# Reading a binder interface on a Streptomyces nucleotidyltransferase domain

## The target and its site

Our target is a polymerase nucleotidyl transferase domain-containing protein from Streptomyces. Proteins of this family typically transfer nucleotide groups onto other molecules.

Target: MRAEPAEVSAERCDEVRAVIERVTGWAAGREDVGGVLLVGSWARGAARADSDVDLVVLTTEPGRYAHDGVLARELALGEVIRNRAWGPVIEWRHITASGLEIEVGIGPVDWARTDPVDGGTRRVVTGGARPLHDPRGLLGALIEACGRSAQVSSVPASLPKSRSGSGGGSATSRP

The site combines a helical patch (P62, G63, R64), the nearby loop residues A66 and H67, and strand residues N83 to W86, V89, I90 and P108, with G87 and P88 in a loop. It offers greasy surface, exposed backbone and two positive charges, R64 and R84.

The binder is a 66-residue minibinder with three helices. Helices 1 and 2 and the loops beside them supply its contacts.

Starting binder: MKYKFTEKEAKEFIKFMKRNFKESKEEGKKLFDEKHFDYYLKMLKRYTKNEKDIKEFIKIFKKYLK

Predicted complex (target, then binder):
Amino acid sequence: MRAEPAEVSAERCDEVRAVIERVTGWAAGREDVGGVLLVGSWARGAARADSDVDLVVLTTEPGRYAHDGVLARELALGEVIRNRAWGPVIEWRHITASGLEIEVGIGPVDWARTDPVDGGTRRVVTGGARPLHDPRGLLGALIEACGRSAQVSSVPASLPKSRSGSGGGSATSRP
Amino acid sequence: MKYKFTEKEAKEFIKFMKRNFKESKEEGKKLFDEKHFDYYLKMLKRYTKNEKDIKEFIKIFKKYLK
């Protein structure tokens, strides 16, 4: 039997804010980091007590971060408990002393391309996205491109997804 | 800032990718294609010139694509 997740405590919100501030400050000091994007429930304002923090870090040197614990050590993210690759993105899942789980996906800046938007990227962005670091506007442009498709979808319910073929999950913007 | 894989880190990276290819197949998910292979091979080659390790990586990816 599983109890439903509670609302996020003030203490947890403070912890997440501190993580975001550390990651953003770290990113601002690095030439290779071209973007940091908060995604998932925290980006939507829908986080629950057991919600993890999901971040995407875009870099011109993804190999720099492709080994054990670099970000965990630099950013005090806790112990790495899992890593996994999904296409060009390597995801590192961390757990802090308080039990907060933080997932950081490290990928190339091309992940944010808009000509066309990658289907997987569109799925991530439309699930909730907030730029934390965007020095060259890559993430802003990506969100705008995804929002143009969402604008079509947000047309009143009497107008189904019959637009000029850019709909269909994330398929119409497939590279 | 420049980052250079140690020989140990390069070997660990190959083991990591081998695990991910295996898990992708076992889960029925096609997470990696030839473009991703080229991406990861290029990454490995920037950080090691060990011909044996590079050949091993190519072998495990060819097995995955089958």

Structures and outcomes here are computed, not measured: every effect we discuss rests on how a structure prediction model scores the interface. Whether any design really binds is unknown.

## Helix 2, helix 3 and the edge of helix 1

Q: Binder residues R46, on helix 2, and F61, on helix 3, have no steady target contact. Is R46N + F61A an upgrade over the baseline for binding?

A: Yes, it's a predicted upgrade, and both mutations carry forward. N46 and A61 still touch nothing steadily. Elsewhere, binder Y3 gains contact with target G63, while binder E27 loses its salt bridge with target R84. These contacts don't explain the gain, and the two mutations can't be separated.

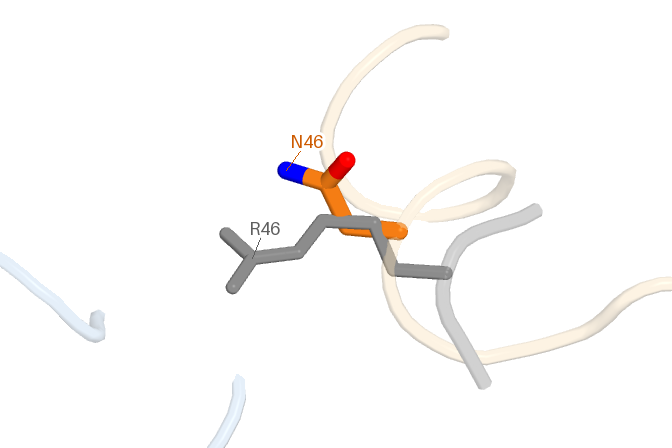
R46N in close-up, with no target residue near enough to be drawn. Throughout, dashed lines are the polar contacts of just the one model drawn; the text follows the consensus of the predictions, so the two can differ.

Q: E9 on helix 1 rests against target H67; K66, at the binder's tail, has no steady contact. Should we prioritize E9Q + K66E when choosing which binders to make?

A: No particular reason; predicted binding is about unchanged, and the baseline stays. Q9 still rests against H67 and E66 finds no partner. Perhaps contact at position 9 matters more than its negative charge.

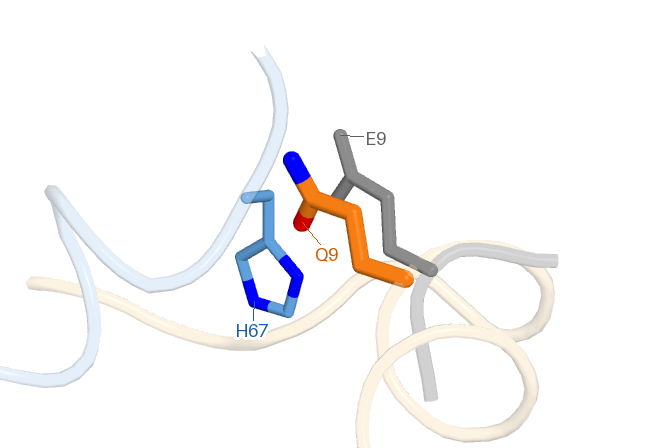
E9Q in close-up beside target H67.

## The loop between helices 1 and 2

Q: L31 lies against target W86 and shares a backbone-to-backbone hydrogen bond with G87. Its neighbor F32 covers A85 and G87. True or false: L31H + F32Q would cost the binder some of its binding?

A: False; binding is predicted to be retained, at about the baseline's level, so the baseline stays. H31 keeps W86 and the backbone bond and adds R84. Q32 keeps both neighbors and hydrogen-bonds to their backbone. Those gains may be offset by contacts lost elsewhere, from binder Y3, M17 and H36.

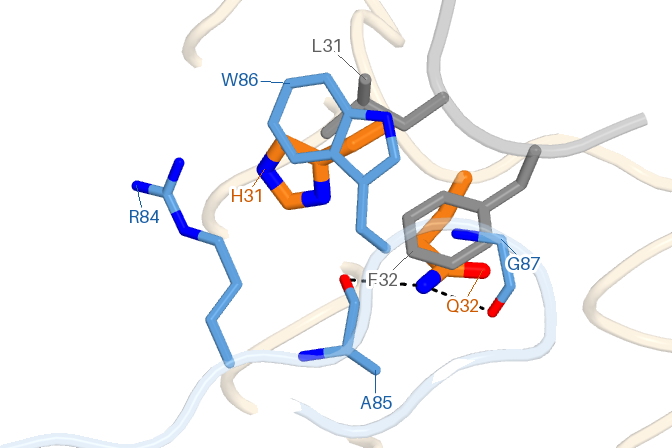
L31H and F32Q in close-up, with target R84, A85, W86 and G87.

## Helix 1 and the first loop

Q: On helix 1, F13 meets target A66 and M17 meets A85. Would you be able to tell whether F13W + M17N damages this interface?

A: Yes, predicted binding suffers badly, and the baseline stays. The model no longer settles on a trustworthy docking, so there are no new contacts to read. Tryptophan's extra bulk and asparagine's polarity may both fit poorly, but the pair doesn't tell us which matters.

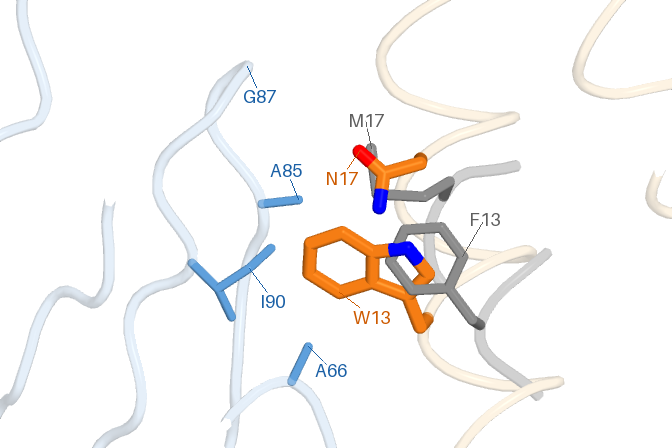
F13W and M17N in close-up, with target A66, A85, G87 and I90.

Q: Y3, in the binder's first loop, touches target G63, R64 and H67 and hydrogen-bonds to H67. M43, on helix 2, covers P62 and G63. Quick sanity check on Y3E + M43N: gain, loss or wash?

A: A large predicted loss; the baseline stays. The binding arrangement becomes uncertain. Glutamate lacks tyrosine's ring, and asparagine is more polar than methionine, so lost greasy contact is a plausible cause, though the blame can't be divided.

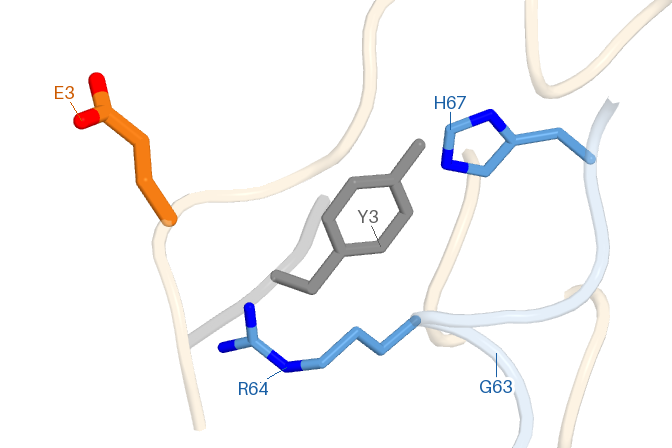
Y3E laid onto the earlier design's pose, with target G63, R64 and H67.

Q: F16, on helix 1, reaches target N83, R84, A85 and I90. L31 still holds W86 and its backbone bond with G87. How is binding affected by F16Y + L31M?

A: Very negatively, by prediction, so the baseline stays. No dependable pose emerges. F16Y adds a polar hydroxyl to a ring in a partly greasy setting, which may be unwelcome, but L31M changes at the same time.

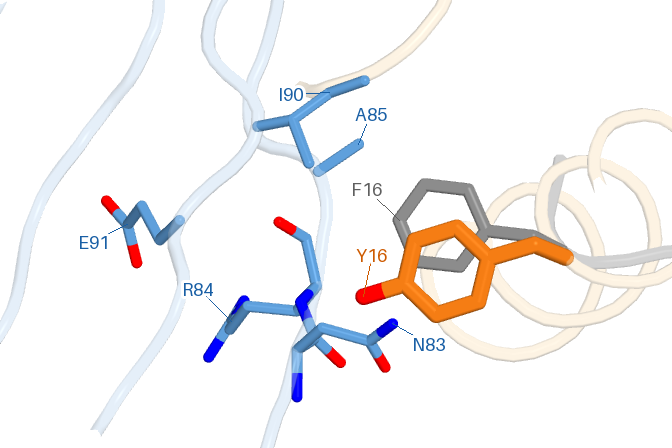
F16Y laid onto the earlier design's pose, with target N83, R84, A85, I90 and E91.

Q: Return to Y3, with its contacts to target G63, R64 and H67, and F16, with its four-residue footprint. Is Y3I + F16Q an upgrade over the baseline for binding?

A: No, it's a steep predicted downgrade, and the baseline stays. This time we can read the contacts: I3 keeps only R64, and Q16 keeps only N83, now with a hydrogen bond. Binder F5 reaches H67, E23 forms a salt bridge with R84, and Y39 bonds to the backbone of P88. These additions apparently don't repay the lost aromatic contact.

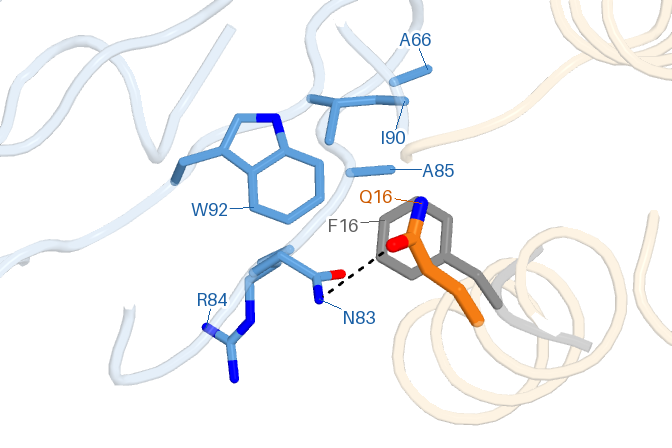
F16Q in close-up, with target A66, N83, R84, A85, I90 and W92.

## Where helices 1 and 2 meet the strands

Q: N20, on helix 1, touches target R84 and A85 and hydrogen-bonds to A85's backbone. Y39, on helix 2, covers P62, P88 and P108. Should we prioritize N20H + Y39F?

A: No, deprioritize it; predicted binding falls sharply, and the baseline stays. The model loses confidence in the docking. Histidine may not replace asparagine's hydrogen bond, while Y39F removes only a hydroxyl. The pair can't show which change hurts.

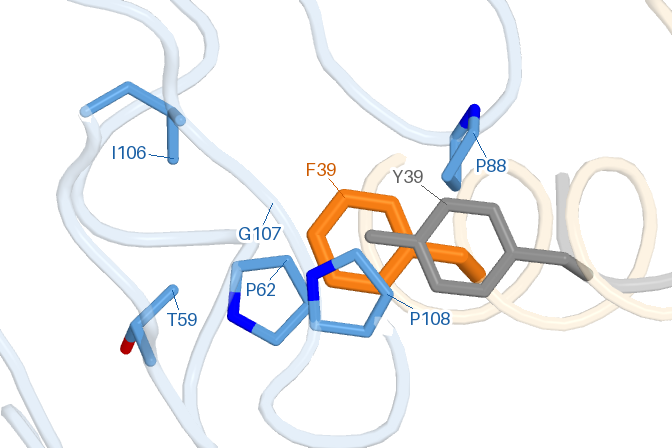
Y39F in close-up, with target T59, P62, P88, I106, G107 and P108.

Q: Y40, on helix 2, lies against target G87, P88 and I90 and hydrogen-bonds to G87's backbone. M43 sits over P62 and G63. True or false: Y40R + M43Q would cost the binder some of its binding?

A: True; a large share of binding is predicted to be lost, and the baseline stays. The partners no longer have a clear predicted arrangement. Arginine trades an aromatic ring for a charged chain, and glutamine adds polarity, so both may weaken greasy contact.

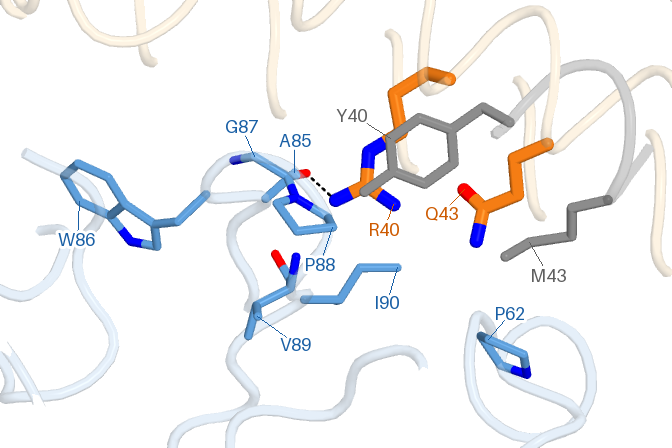
Y40R and M43Q in close-up, with target P62, A85, W86, G87, P88, V89 and I90.

Q: M17 touches target A85, and N20 hydrogen-bonds to the same residue's backbone. Would you be able to tell whether M17Q + N20Q damages the interface?

A: Yes, predicted binding likely suffers severely; the baseline stays. Again the docking can't be trusted. Glutamine has asparagine's amide on a longer chain, so length may matter at position 20, but M17Q also introduces polarity.

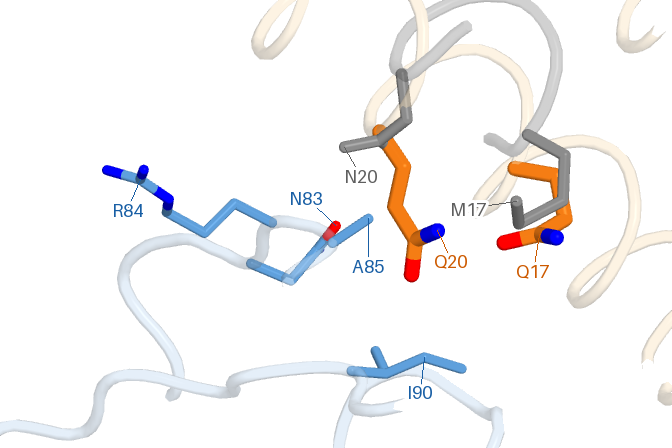
N20Q and M17Q in close-up, with target N83, R84, A85 and I90.

Q: F5, in the first loop, covers target G63, while M17 touches A85. Quick sanity check on F5V + M17Y: gain, loss or wash?

A: Loss, and a large one by prediction. The baseline stays, and the new side chains have no reliable placement. Valine is smaller than phenylalanine and tyrosine bulkier than methionine, so a size mismatch is possible at either position.

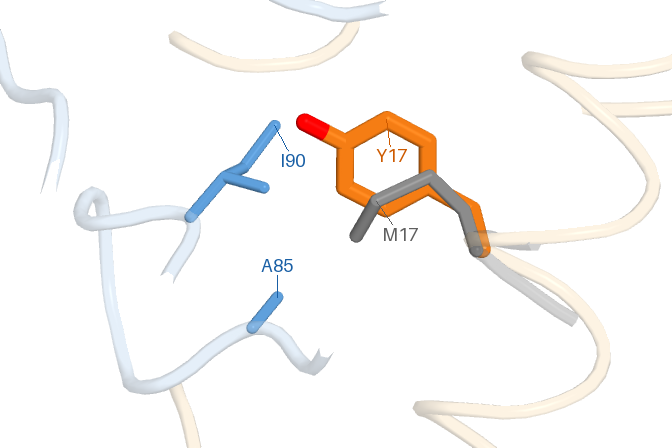
M17Y laid onto the earlier design's pose, with target A85 and I90.

## The loops and their neighbors

Q: E9 rests against target H67, and F32 covers A85 and G87. How is binding affected by E9Q + F32V?

A: Positively, by prediction, and both mutations join the baseline. Q9 keeps H67; V32 keeps A85 but gives up G87. Binder M17, H36 and Y39 also each lose a contact, so the contact list doesn't explain the improvement. Neither mutation can claim it alone.

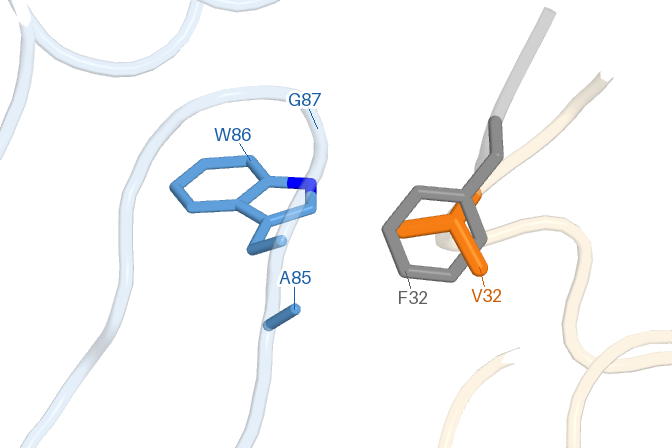
F32V in close-up, with target A85, W86 and G87.

Q: F5 covers target G63, and Y39 now touches P88 and P108. Is F5Y + Y39A an upgrade over the baseline for binding?

A: No, it's a severe predicted downgrade; the baseline stays. The predicted complex is too uncertain to interpret. Alanine removes Y39's broad ring, a likely loss of contact, while F5Y adds a hydroxyl near G63. Their effects remain entangled.

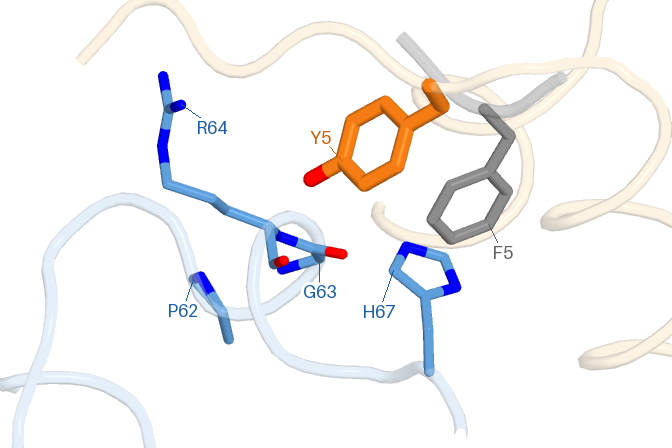
F5Y laid onto the earlier design's pose, with target P62, G63, R64 and H67.

Q: K2, near the binder's start, has no steady contact. N20 touches target A85 and hydrogen-bonds to its backbone. Should we prioritize K2H + N20D?

A: No, deprioritize it; predicted binding drops heavily, and the baseline stays. No firm docking remains. Aspartate is close to asparagine in size but swaps a neutral amide for a negative charge, which may disturb the bond to A85.

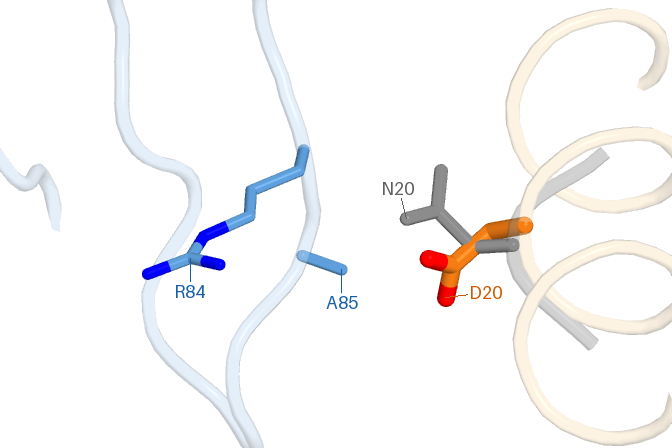
N20D laid onto the earlier design's pose, with target R84 and A85.

Q: Y3 touches target G63, R64 and H67 and hydrogen-bonds to H67; L31 holds W86 and the backbone bond with G87. True or false: Y3H + L31Q would cost the binder some of its binding?

A: True, some binding is predicted to be lost, and the baseline stays. Q31 keeps L31's contacts, but H3 keeps only R64, and binder F5 loses G63. The weakened first loop is the likelier cause, though the mutations come together.

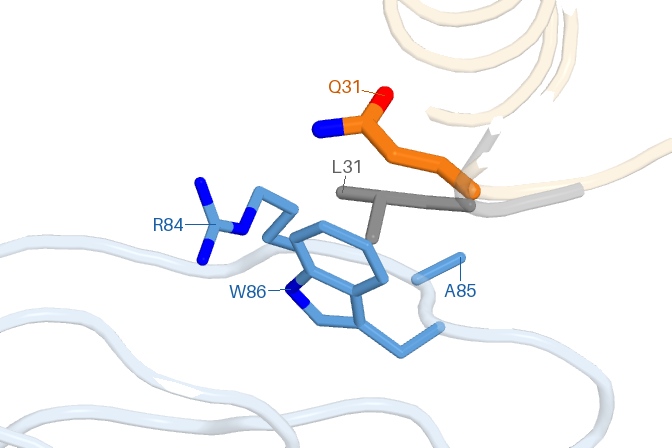
L31Q in close-up, with target R84, A85 and W86.

The best design overall therefore carries R46N + F61A + E9Q + F32V, and its binding is predicted to be far better than the starting binder's.

Final binder: MKYKFTEKQAKEFIKFMKRNFKESKEEGKKLVDEKHFDYYLKMLKNYTKNEKDIKEFIKIAKKYLK

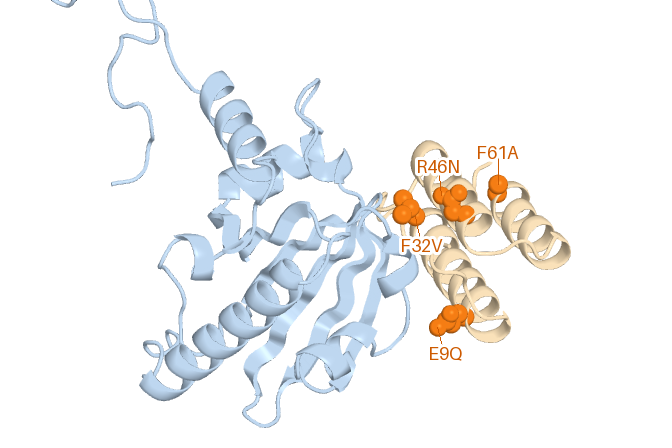
The whole final complex, target pale blue and binder pale orange, with side chains that differ from the start as orange spheres.

## What this target wants from a binder

The predictions favor a tyrosine at binder position 3, reaching target G63, R64 and H67; glutamate, isoleucine and histidine all appear in weaker designs. They also favor phenylalanine at 16 against N83 to A85 and I90, where tyrosine and glutamine fare badly. Asparagine at 20 bonds to A85's backbone, and designs with histidine, glutamine or aspartate there all fall sharply.

Around G87, P88 and P108, keep the aromatic Y39 and Y40. Phenylalanine at 5 and 13 and methionine at 43 also look worth keeping. M17 is less clear: its replacements all sit in poor designs, yet its own contact with A85 disappears in the best one.

The loop is more forgiving. Position 32 accepts valine or glutamine in designs that hold or improve, and position 31 keeps its backbone bond to G87 with histidine or glutamine. Glutamine also suits position 9 beside H67. Avoid trading the central aromatic contacts for charge or polarity, and treat each lesson as provisional, since every mutation here was tested with a partner.